# Designing a minibinder for a Pam3 gp18 domain protein

The target is a cyanophage baseplate Pam3 plug gp18 domain-containing protein.

Target sequence: MATIIPFNQSPTANFQFEATFDGKSYIVIVTWNLFGQRFYVNIYDTTGVLILSMPMIGSPDTKDISLTAGYFTTKLVYRVKSNNFEVI

Starting binder sequence: DNPYPFYVSKEMMILVVDYLIDLIENSEPGERDKVIREIKEYYFLFEAFREQHDNKKYKELFNEFKVAVGKEDLSEIKSVLKKILVELENQ

Predicted starting complex, target first:
């Protein structure tokens, strides 16, 4: 069962949410990189240690381009059409 | 030494290459320029991966990829992407 998190840009704060990857809690923070002109997805453990940072690569509805690939078996996918993150 | 603010895993590269092959295969003839533009948006990922994974085969294949993209030949791009996918899955 996927957890769905609607992405919403705010002029005043970075978008963030809590998610469980491989049975542990993490904080996901989405930032805008001025020089790269793209969003980055940054995943921190609960002590504030950065675990990974990845450009917000979108997925079509039919493929899971997991932003956590290589780090976790739990997937984090950004769906372009719906503008949602999914934790799978 | 990693000059990028992110790291590209082999697993991520496999997913991206697979997606780009699918993008080409599902494109319609009138979408050629749009597909080429989208492929070019991934150049930074390929460059980061190449710099982060010191491997002669990756360097050679990524050069072939850039040449194919410069020609704007979707068939050739797909062919090189398939070679890259095989190499990623064999490592």

All structures and binding effects described here are predicted by computation, not measured in a laboratory.

## The first helix at target Lys63

Binder Asp18 forms a salt bridge with target Lys63. Does D18N make the binder less effective?

Result: Yes, it is predicted to be less effective, and the starting design remains the running best. Asn18 makes no lasting target contact. Asparagine is similar in size to aspartate but neutral, so the missing charge is the likely cause.

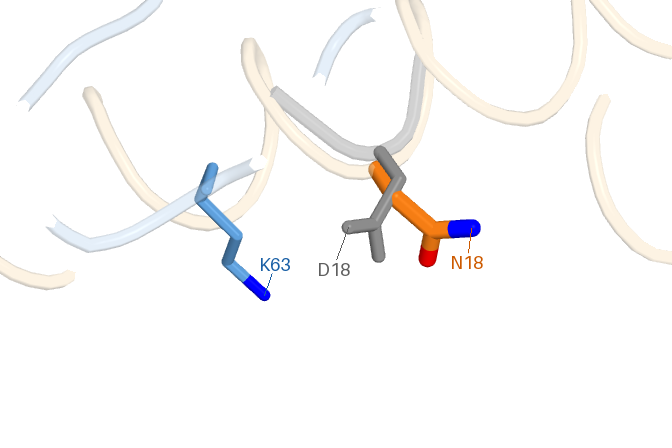
D18N beside target Lys63, with the old side chain gray, the new one orange and the target residue blue. These views use one predicted model apiece and draw its polar contacts as dashes; the text counts only contacts that most of the models share.

## Both helices and the target's strands

Binder Glu11 rests on target Ala69 and Gly70, Phe44 on target Arg38 and Pro55, and Leu45 on target Ile57. If we introduce E11S+F44Y+L45V, does binding go down?

Result: Yes, predicted binding drops sharply. The variant cannot be placed reliably on the target, so there are no contacts to show which change is responsible.

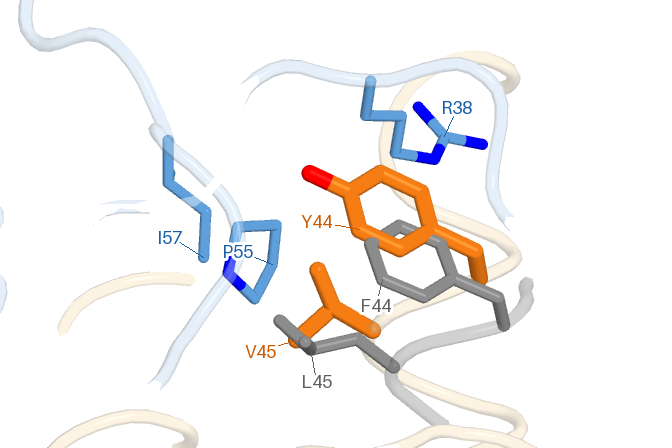
F44Y and L45V, with target Arg38, Pro55 and Ile57.

Binder Asp22 lies against target Lys63, Glu41 grazes target Arg38, and Phe44 covers target Arg38 and Pro55. Does D22E+E41Q+F44E favour or disfavour binding?

Result: It disfavours predicted binding. Glu22 and Glu44 form salt bridges with target Lys63 and Arg38 respectively, while Gln41 stays marginal. The new charge pairs may not repay the loss of the ring's packing, though no change is isolated.

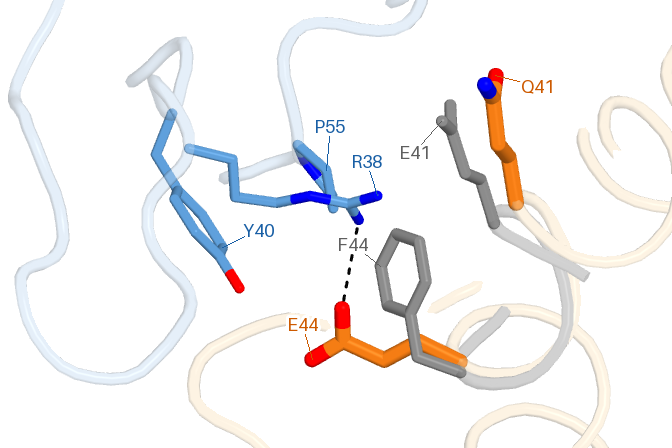
F44E and E41Q, with target Arg38, Tyr40 and Pro55.

Binder Val16, in the first helix, only brushes target Ile65. V16W: keep or toss?

Result: Toss; predicted binding worsens. Trp16 reaches target Met54, but binder Met12 leaves target Ile57 and gains Ala69. The bulky ring may disturb the packing around it.

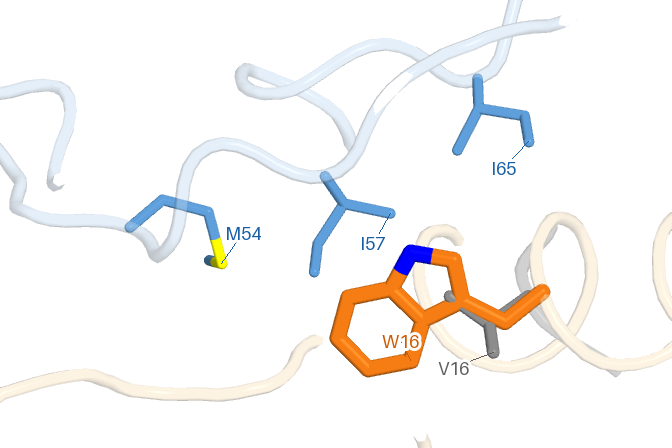
V16W, with target Met54, Ile57 and Ile65.

Binder Glu11 meets target Ala69 and Gly70, Glu41 skims target Arg38, and Phe44 rests on target Arg38 and Pro55. For E11A+E41P+F44R, which way does binding move, if at all?

Result: Steeply downward in the prediction, with no dependable bound arrangement. Proline could distort the second helix, and arginine could repel target Arg38, but both explanations are inferences.

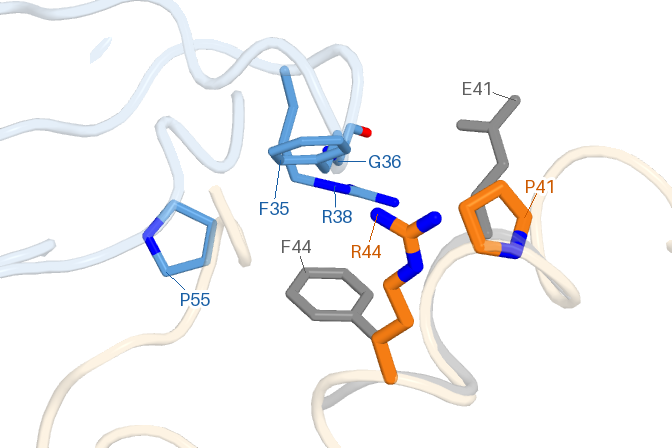
F44R and E41P laid onto the earlier design's pose, with target Phe35, Gly36, Arg38 and Pro55.

Binder Tyr42, in the second helix, has only glancing contact with target Ile57 and Gly58. Does Y42K make the binder less effective?

Result: No, it is predicted to be more effective, and this variant becomes the running best. Lys42 hardly reaches target Ile57, so the contacts do not explain the gain.

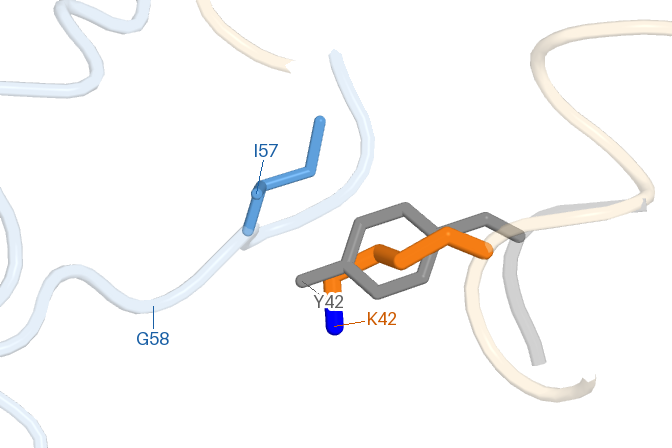
Y42K, with target Ile57 and Gly58.

## The first helix along the target's loop

Binder Leu15 sits against target Ile65 and Ser66. If we introduce L15E, does binding go down?

Result: No, predicted binding holds about steady, and the running best keeps leucine. Glu15 still touches target Ile65 and hydrogen-bonds to the backbone of Ser66, which perhaps offsets the loss of a nonpolar side chain.

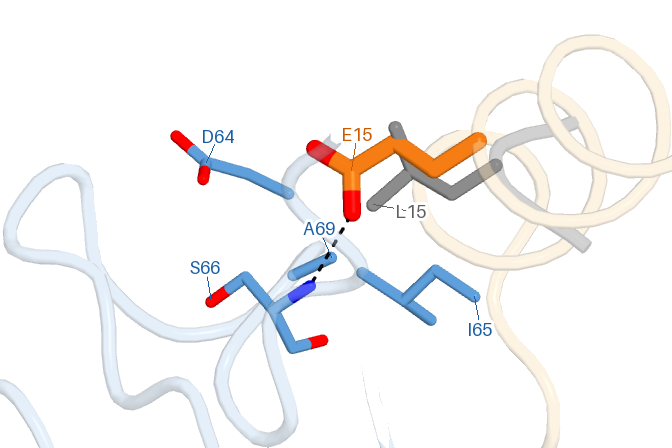
L15E, with target Asp64, Ile65, Ser66 and Ala69.

Binder Glu11 contacts target Ala69 and Gly70, while Asp22 contacts target Lys63. Does E11F+D22W favour or disfavour binding?

Result: It disfavours computed binding. Both rings retain the old partners, and Trp22 adds target Pro60, so lost contacts are not the explanation. Removing an acid beside the target's lysine may contribute.

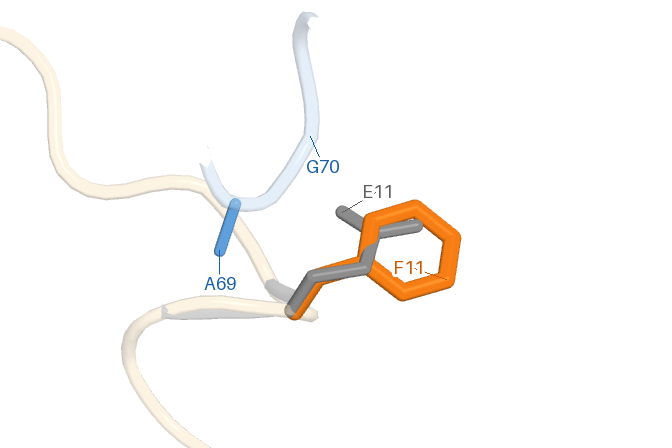
E11F, with target Ala69 and Gly70.

Binder Asp18 pairs its charge with target Lys63. D18E: keep or toss?

Result: Toss; modelled binding worsens. Glu18 scarcely meets that lysine, and binder Asp22 loses contact with it. Taken with D18N, this suggests that the site needs both aspartate's charge and its short reach.

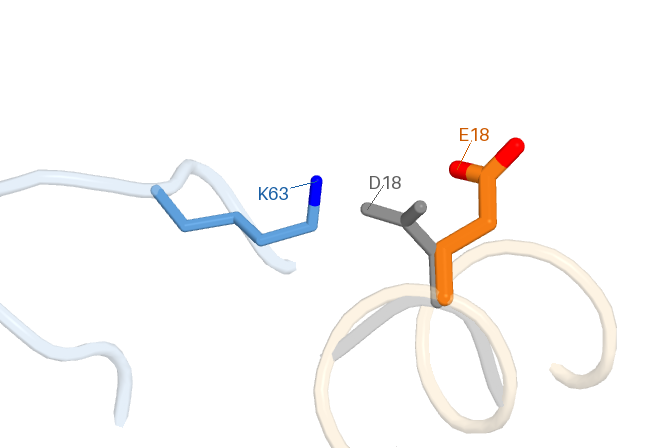
D18E beside target Lys63.

## The second helix near target Arg38 and Ile57

Binder Glu41 grazes target Arg38, and Leu45 leans on target Ile57. For E41D+L45M, which way does binding move, if at all?

Result: There is no clear predicted movement, and the running best stands. Asp41 gains a salt bridge and a backbone hydrogen bond with target Arg38, and Met45 stays on target Ile57. Binder Met12 trades target Leu67 for Ile65. Added bonds evidently do not guarantee a gain.

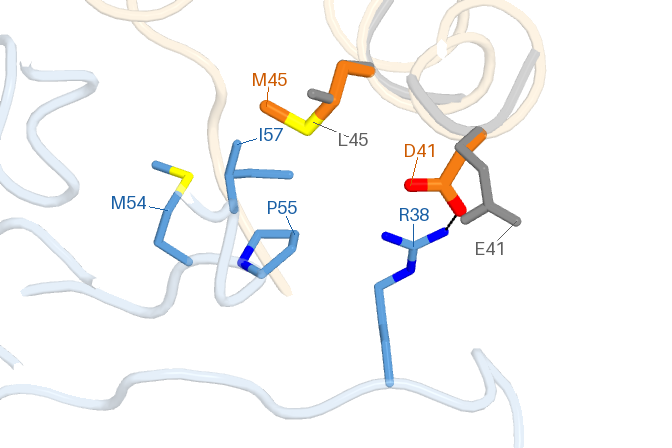
L45M and E41D, with target Arg38, Met54, Pro55 and Ile57.

Binder Glu11 touches target Ala69 and Gly70, Glu41 brushes target Arg38, and Phe44 lies on target Arg38 and Pro55. Does E11R+E41D+F44Y make the binder less effective?

Result: No, it is predicted to be about equally effective, and is not adopted. Arg11 retains only target Ala69, and Asp41 merely brushes target Arg38. Tyr44 preserves phenylalanine's contacts, probably because the rings are so alike.

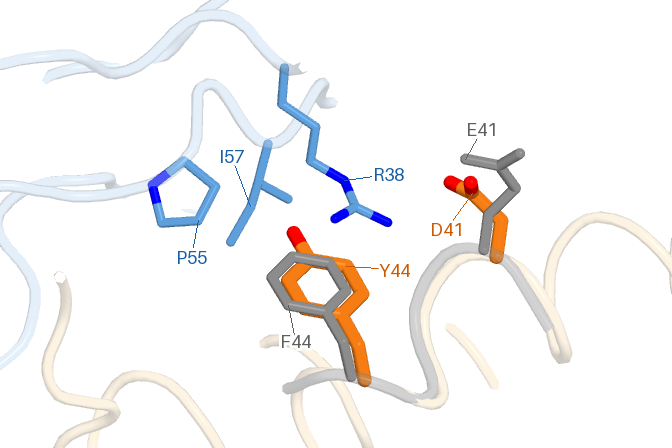
F44Y and E41D, with target Arg38, Pro55 and Ile57.

Binder Asn26 has no regular target partner, Phe44 meets target Arg38 and Pro55, and Leu45 meets target Ile57. If we introduce N26E+F44I+L45V, does binding go down?

Result: Yes, predicted binding drops greatly. Ile44 and Val45 keep the same partners and Glu26 finds none, but binder Met12 loses target Leu67 and Leu15 loses target Ser66, while other contacts appear. Adjacent beta-branched residues may suit the helix poorly. Both variants containing L45V fare badly, though neither isolates it.

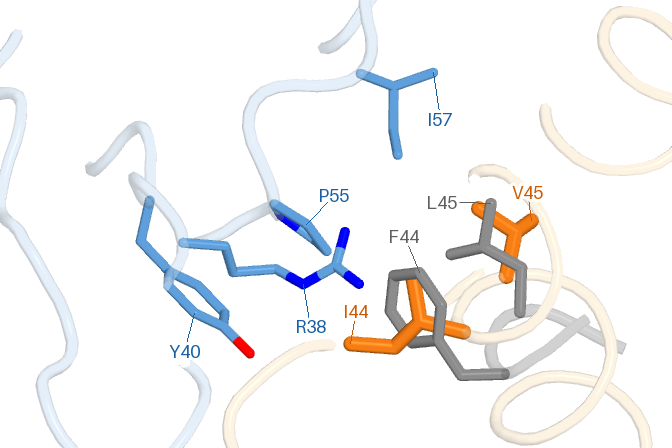
F44I and L45V, with target Arg38, Tyr40, Pro55 and Ile57.

Binder Lys34 makes no sustained target contact, whereas Phe44 rests on target Arg38 and Pro55. Does K34E+F44I favour or disfavour binding?

Result: It disfavours predicted binding. Glu34 stays unengaged, Ile44 only skims target Arg38 and Tyr40, and binder Leu15 loses target Ile65 and Ser66. Isoleucine may fill the site poorly in this setting, but the charge reversal could also matter.

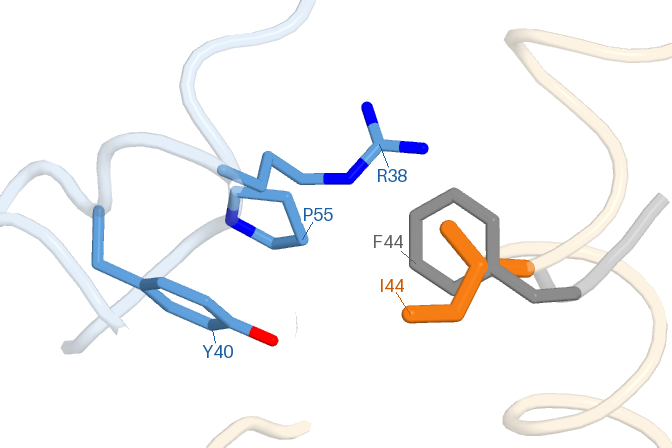
F44I, with target Arg38, Tyr40 and Pro55.

## The binder's opening loop and neighbouring helices

Binder Ser9, in the opening loop, hydrogen-bonds to the backbone of target Ala69, and Glu41 grazes target Arg38. S9P+E41D: keep or toss?

Result: Keep; predicted binding improves, and both changes join Y42K in the running best. Pro9 nestles against target Gly70 and Tyr71, while Asp41 makes a salt bridge and a backbone hydrogen bond with target Arg38. Proline suits aromatic neighbours and may stiffen the loop. Earlier E41D variants show no gain, which hints at a role for S9P without isolating it.

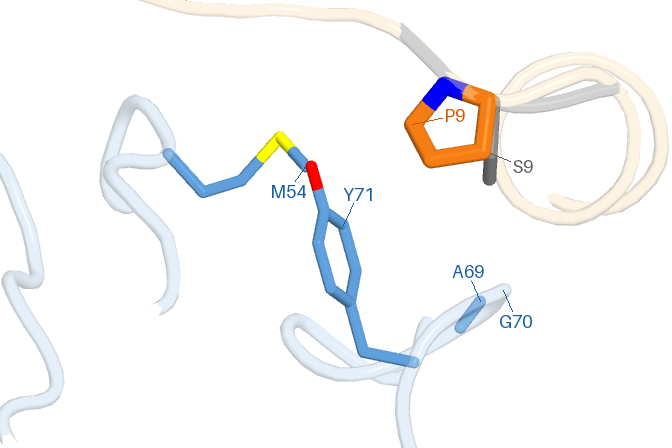
S9P, with target Met54, Ala69, Gly70 and Tyr71.

Binder Tyr19, in the first helix, covers target Pro60 and Ile65. For Y19L, which way does binding move, if at all?

Result: Predicted binding shows little movement, so tyrosine stays. Leu19 covers the same pair, suggesting that nonpolar bulk matters more here than the ring or its hydroxyl.

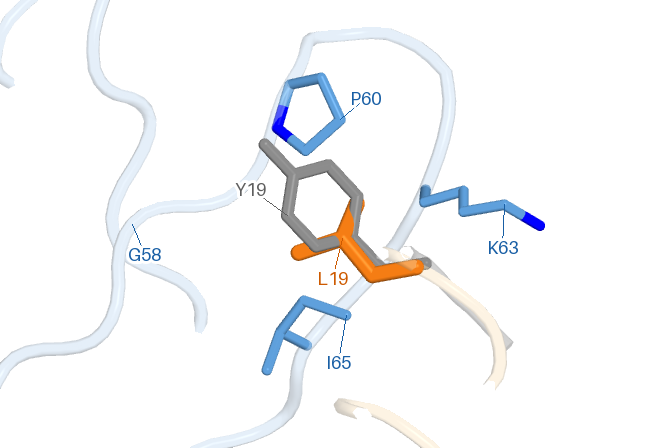
Y19L, with target Gly58, Pro60, Lys63 and Ile65.

Binder Glu11 meets target Ala69 and Gly70, Tyr19 meets target Pro60 and Ile65, and Phe44 meets target Arg38 and Pro55. Does E11Y+Y19F+F44Y make the binder less effective?

Result: Yes, it is predicted to be far less effective. Phe19 adds target Lys63 and Tyr44 keeps its partners, but Tyr11 loses target Gly70. Binder Asp41 also loses its backbone hydrogen bond, and Leu15 leaves target Ser66. The combination may shift how both helices sit.

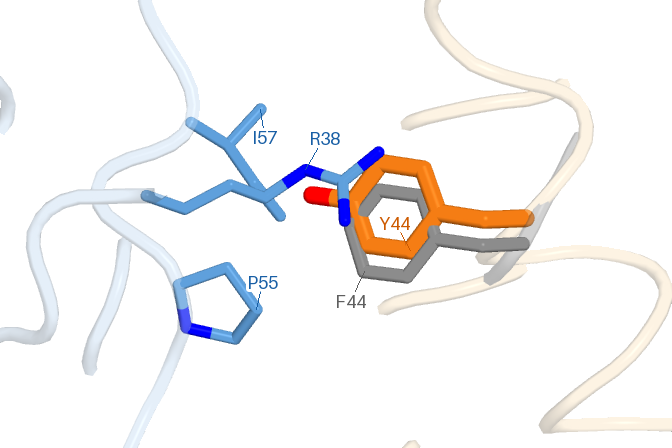
F44Y, with target Arg38, Pro55 and Ile57.

Binder Pro3, in the opening loop, has no consistent target contact. Phe44 lies on target Arg38 and Pro55, and Leu45 on target Ile57. If we introduce P3N+F44I+L45M, does binding go down?

Result: No, predicted binding goes up, and all three changes enter the running best. Ile44 settles on target Phe35, which Asn3 also brushes, and Met45 spans target Pro55 and Ile57. Binder Phe6 gains target Ser53. Flexible methionine may cover the surface the ring vacates, which could explain why F44I fares better here than before, although the individual effects remain unresolved.

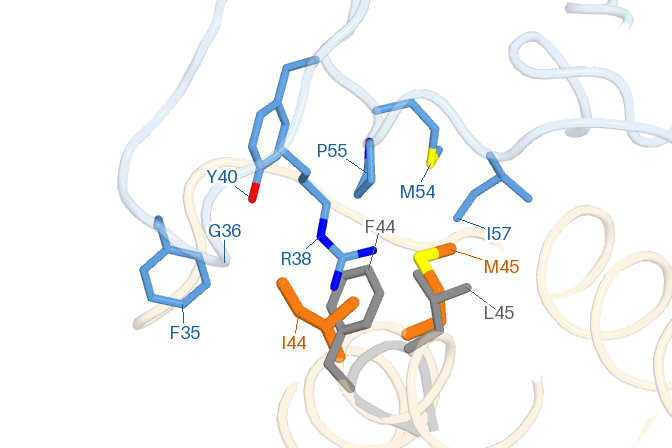
F44I and L45M, with target Phe35, Gly36, Arg38, Tyr40, Met54, Pro55 and Ile57.

## The first helix at target Ile65 and Ser66

Binder Leu15 rests on target Ile65 and Ser66, while Asn26 and Asp33 have no steady partners on the target. Does L15E+N26E+D33E favour or disfavour binding?

Result: It strongly disfavours predicted binding. Glu26 and Glu33 remain unengaged. Glu15 hydrogen-bonds to the backbone of target Ser66 but no longer covers Ile65. The earlier, tolerated L15E retains that nonpolar contact, so its loss may matter.

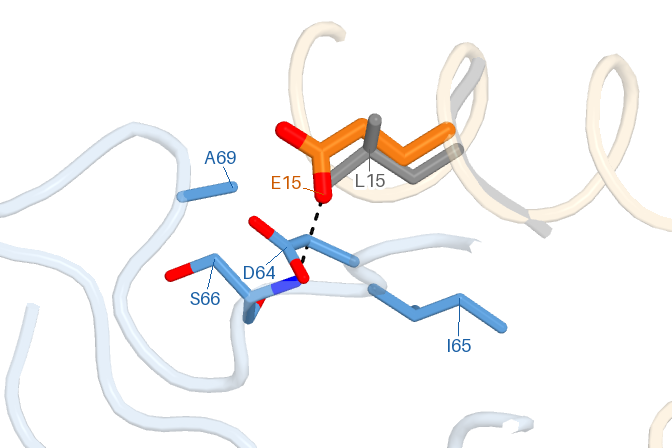
L15E, with target Asp64, Ile65, Ser66 and Ala69.

Binder Leu15 contacts target Ile65 and Ser66, and Leu81, in the fourth helix, makes no lasting target contact. L15E+L81A: keep or toss?

Result: Toss; predicted binding worsens greatly. Glu15 again holds only the backbone of target Ser66, and binder Met12 loses target Ile57 and Ile65. Ala81 stays off the target, though its smaller size could loosen the binder's fold.

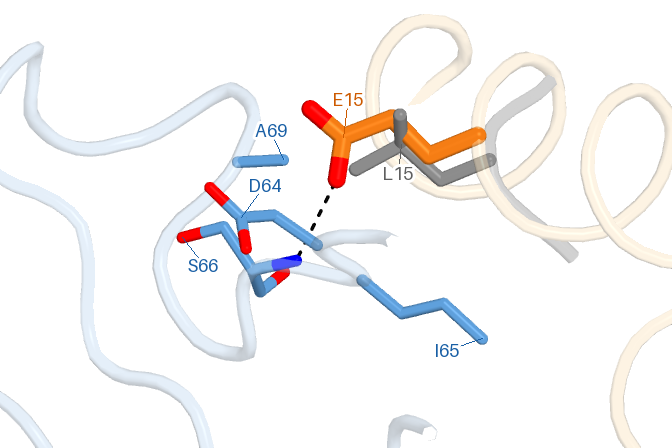
L15E near target Asp64, Ile65, Ser66 and Ala69.

## The whole interface

The overall best design carries P3N+S9P+E41D+Y42K+F44I+L45M. Its interface is modelled with confidence, and it is predicted to bind far better than the starting design.

Final binder sequence: DNNYPFYVPKEMMILVVDYLIDLIENSEPGERDKVIREIKDKYIMFEAFREQHDNKKYKELFNEFKVAVGKEDLSEIKSVLKKILVELENQ

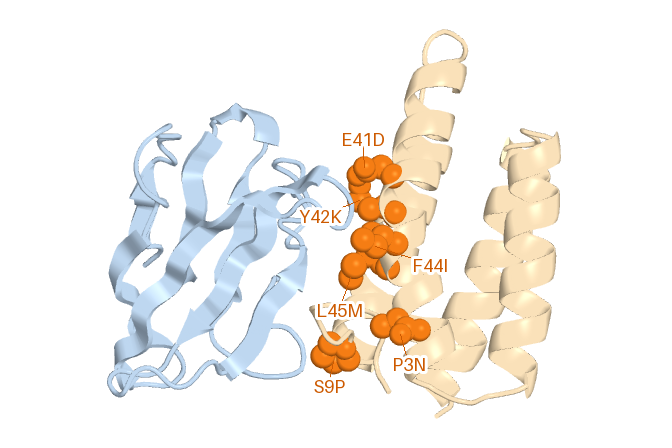
The final complex, with the target pale blue, the binder pale orange and side chains that differ from the start as orange spheres.

The predictions favour a nonpolar centre flanked by short acids. In the centre, binder Met12 contacts target Met54, Ile57, Ile65 and Ala69, while Leu15 rests on target Ile65 and Ser66. Either tyrosine or leucine at binder position 19 covers target Pro60 and Ile65. On the flanks, binder Asp18 pairs with target Lys63, and binder Asp41 with target Arg38.

The favoured opening loop places Pro9 against target Gly70 and Tyr71, with the unchanged binder residues Tyr4, Pro5 and Phe6 covering the patch around target Phe35 and Tyr40. In the second helix, the predictions prefer lysine to tyrosine at position 42, and favour a combination that puts Ile44 on target Phe35 and Met45 across target Pro55 and Ile57.

They argue against neutralising or lengthening binder Asp18 and against tryptophan at position 16. With less certainty, because the changes come in groups, they discourage aromatic residues at 11, proline at 41, charge at 44, valine at 45, and glutamate at 15 where it gives up contact with target Ile65.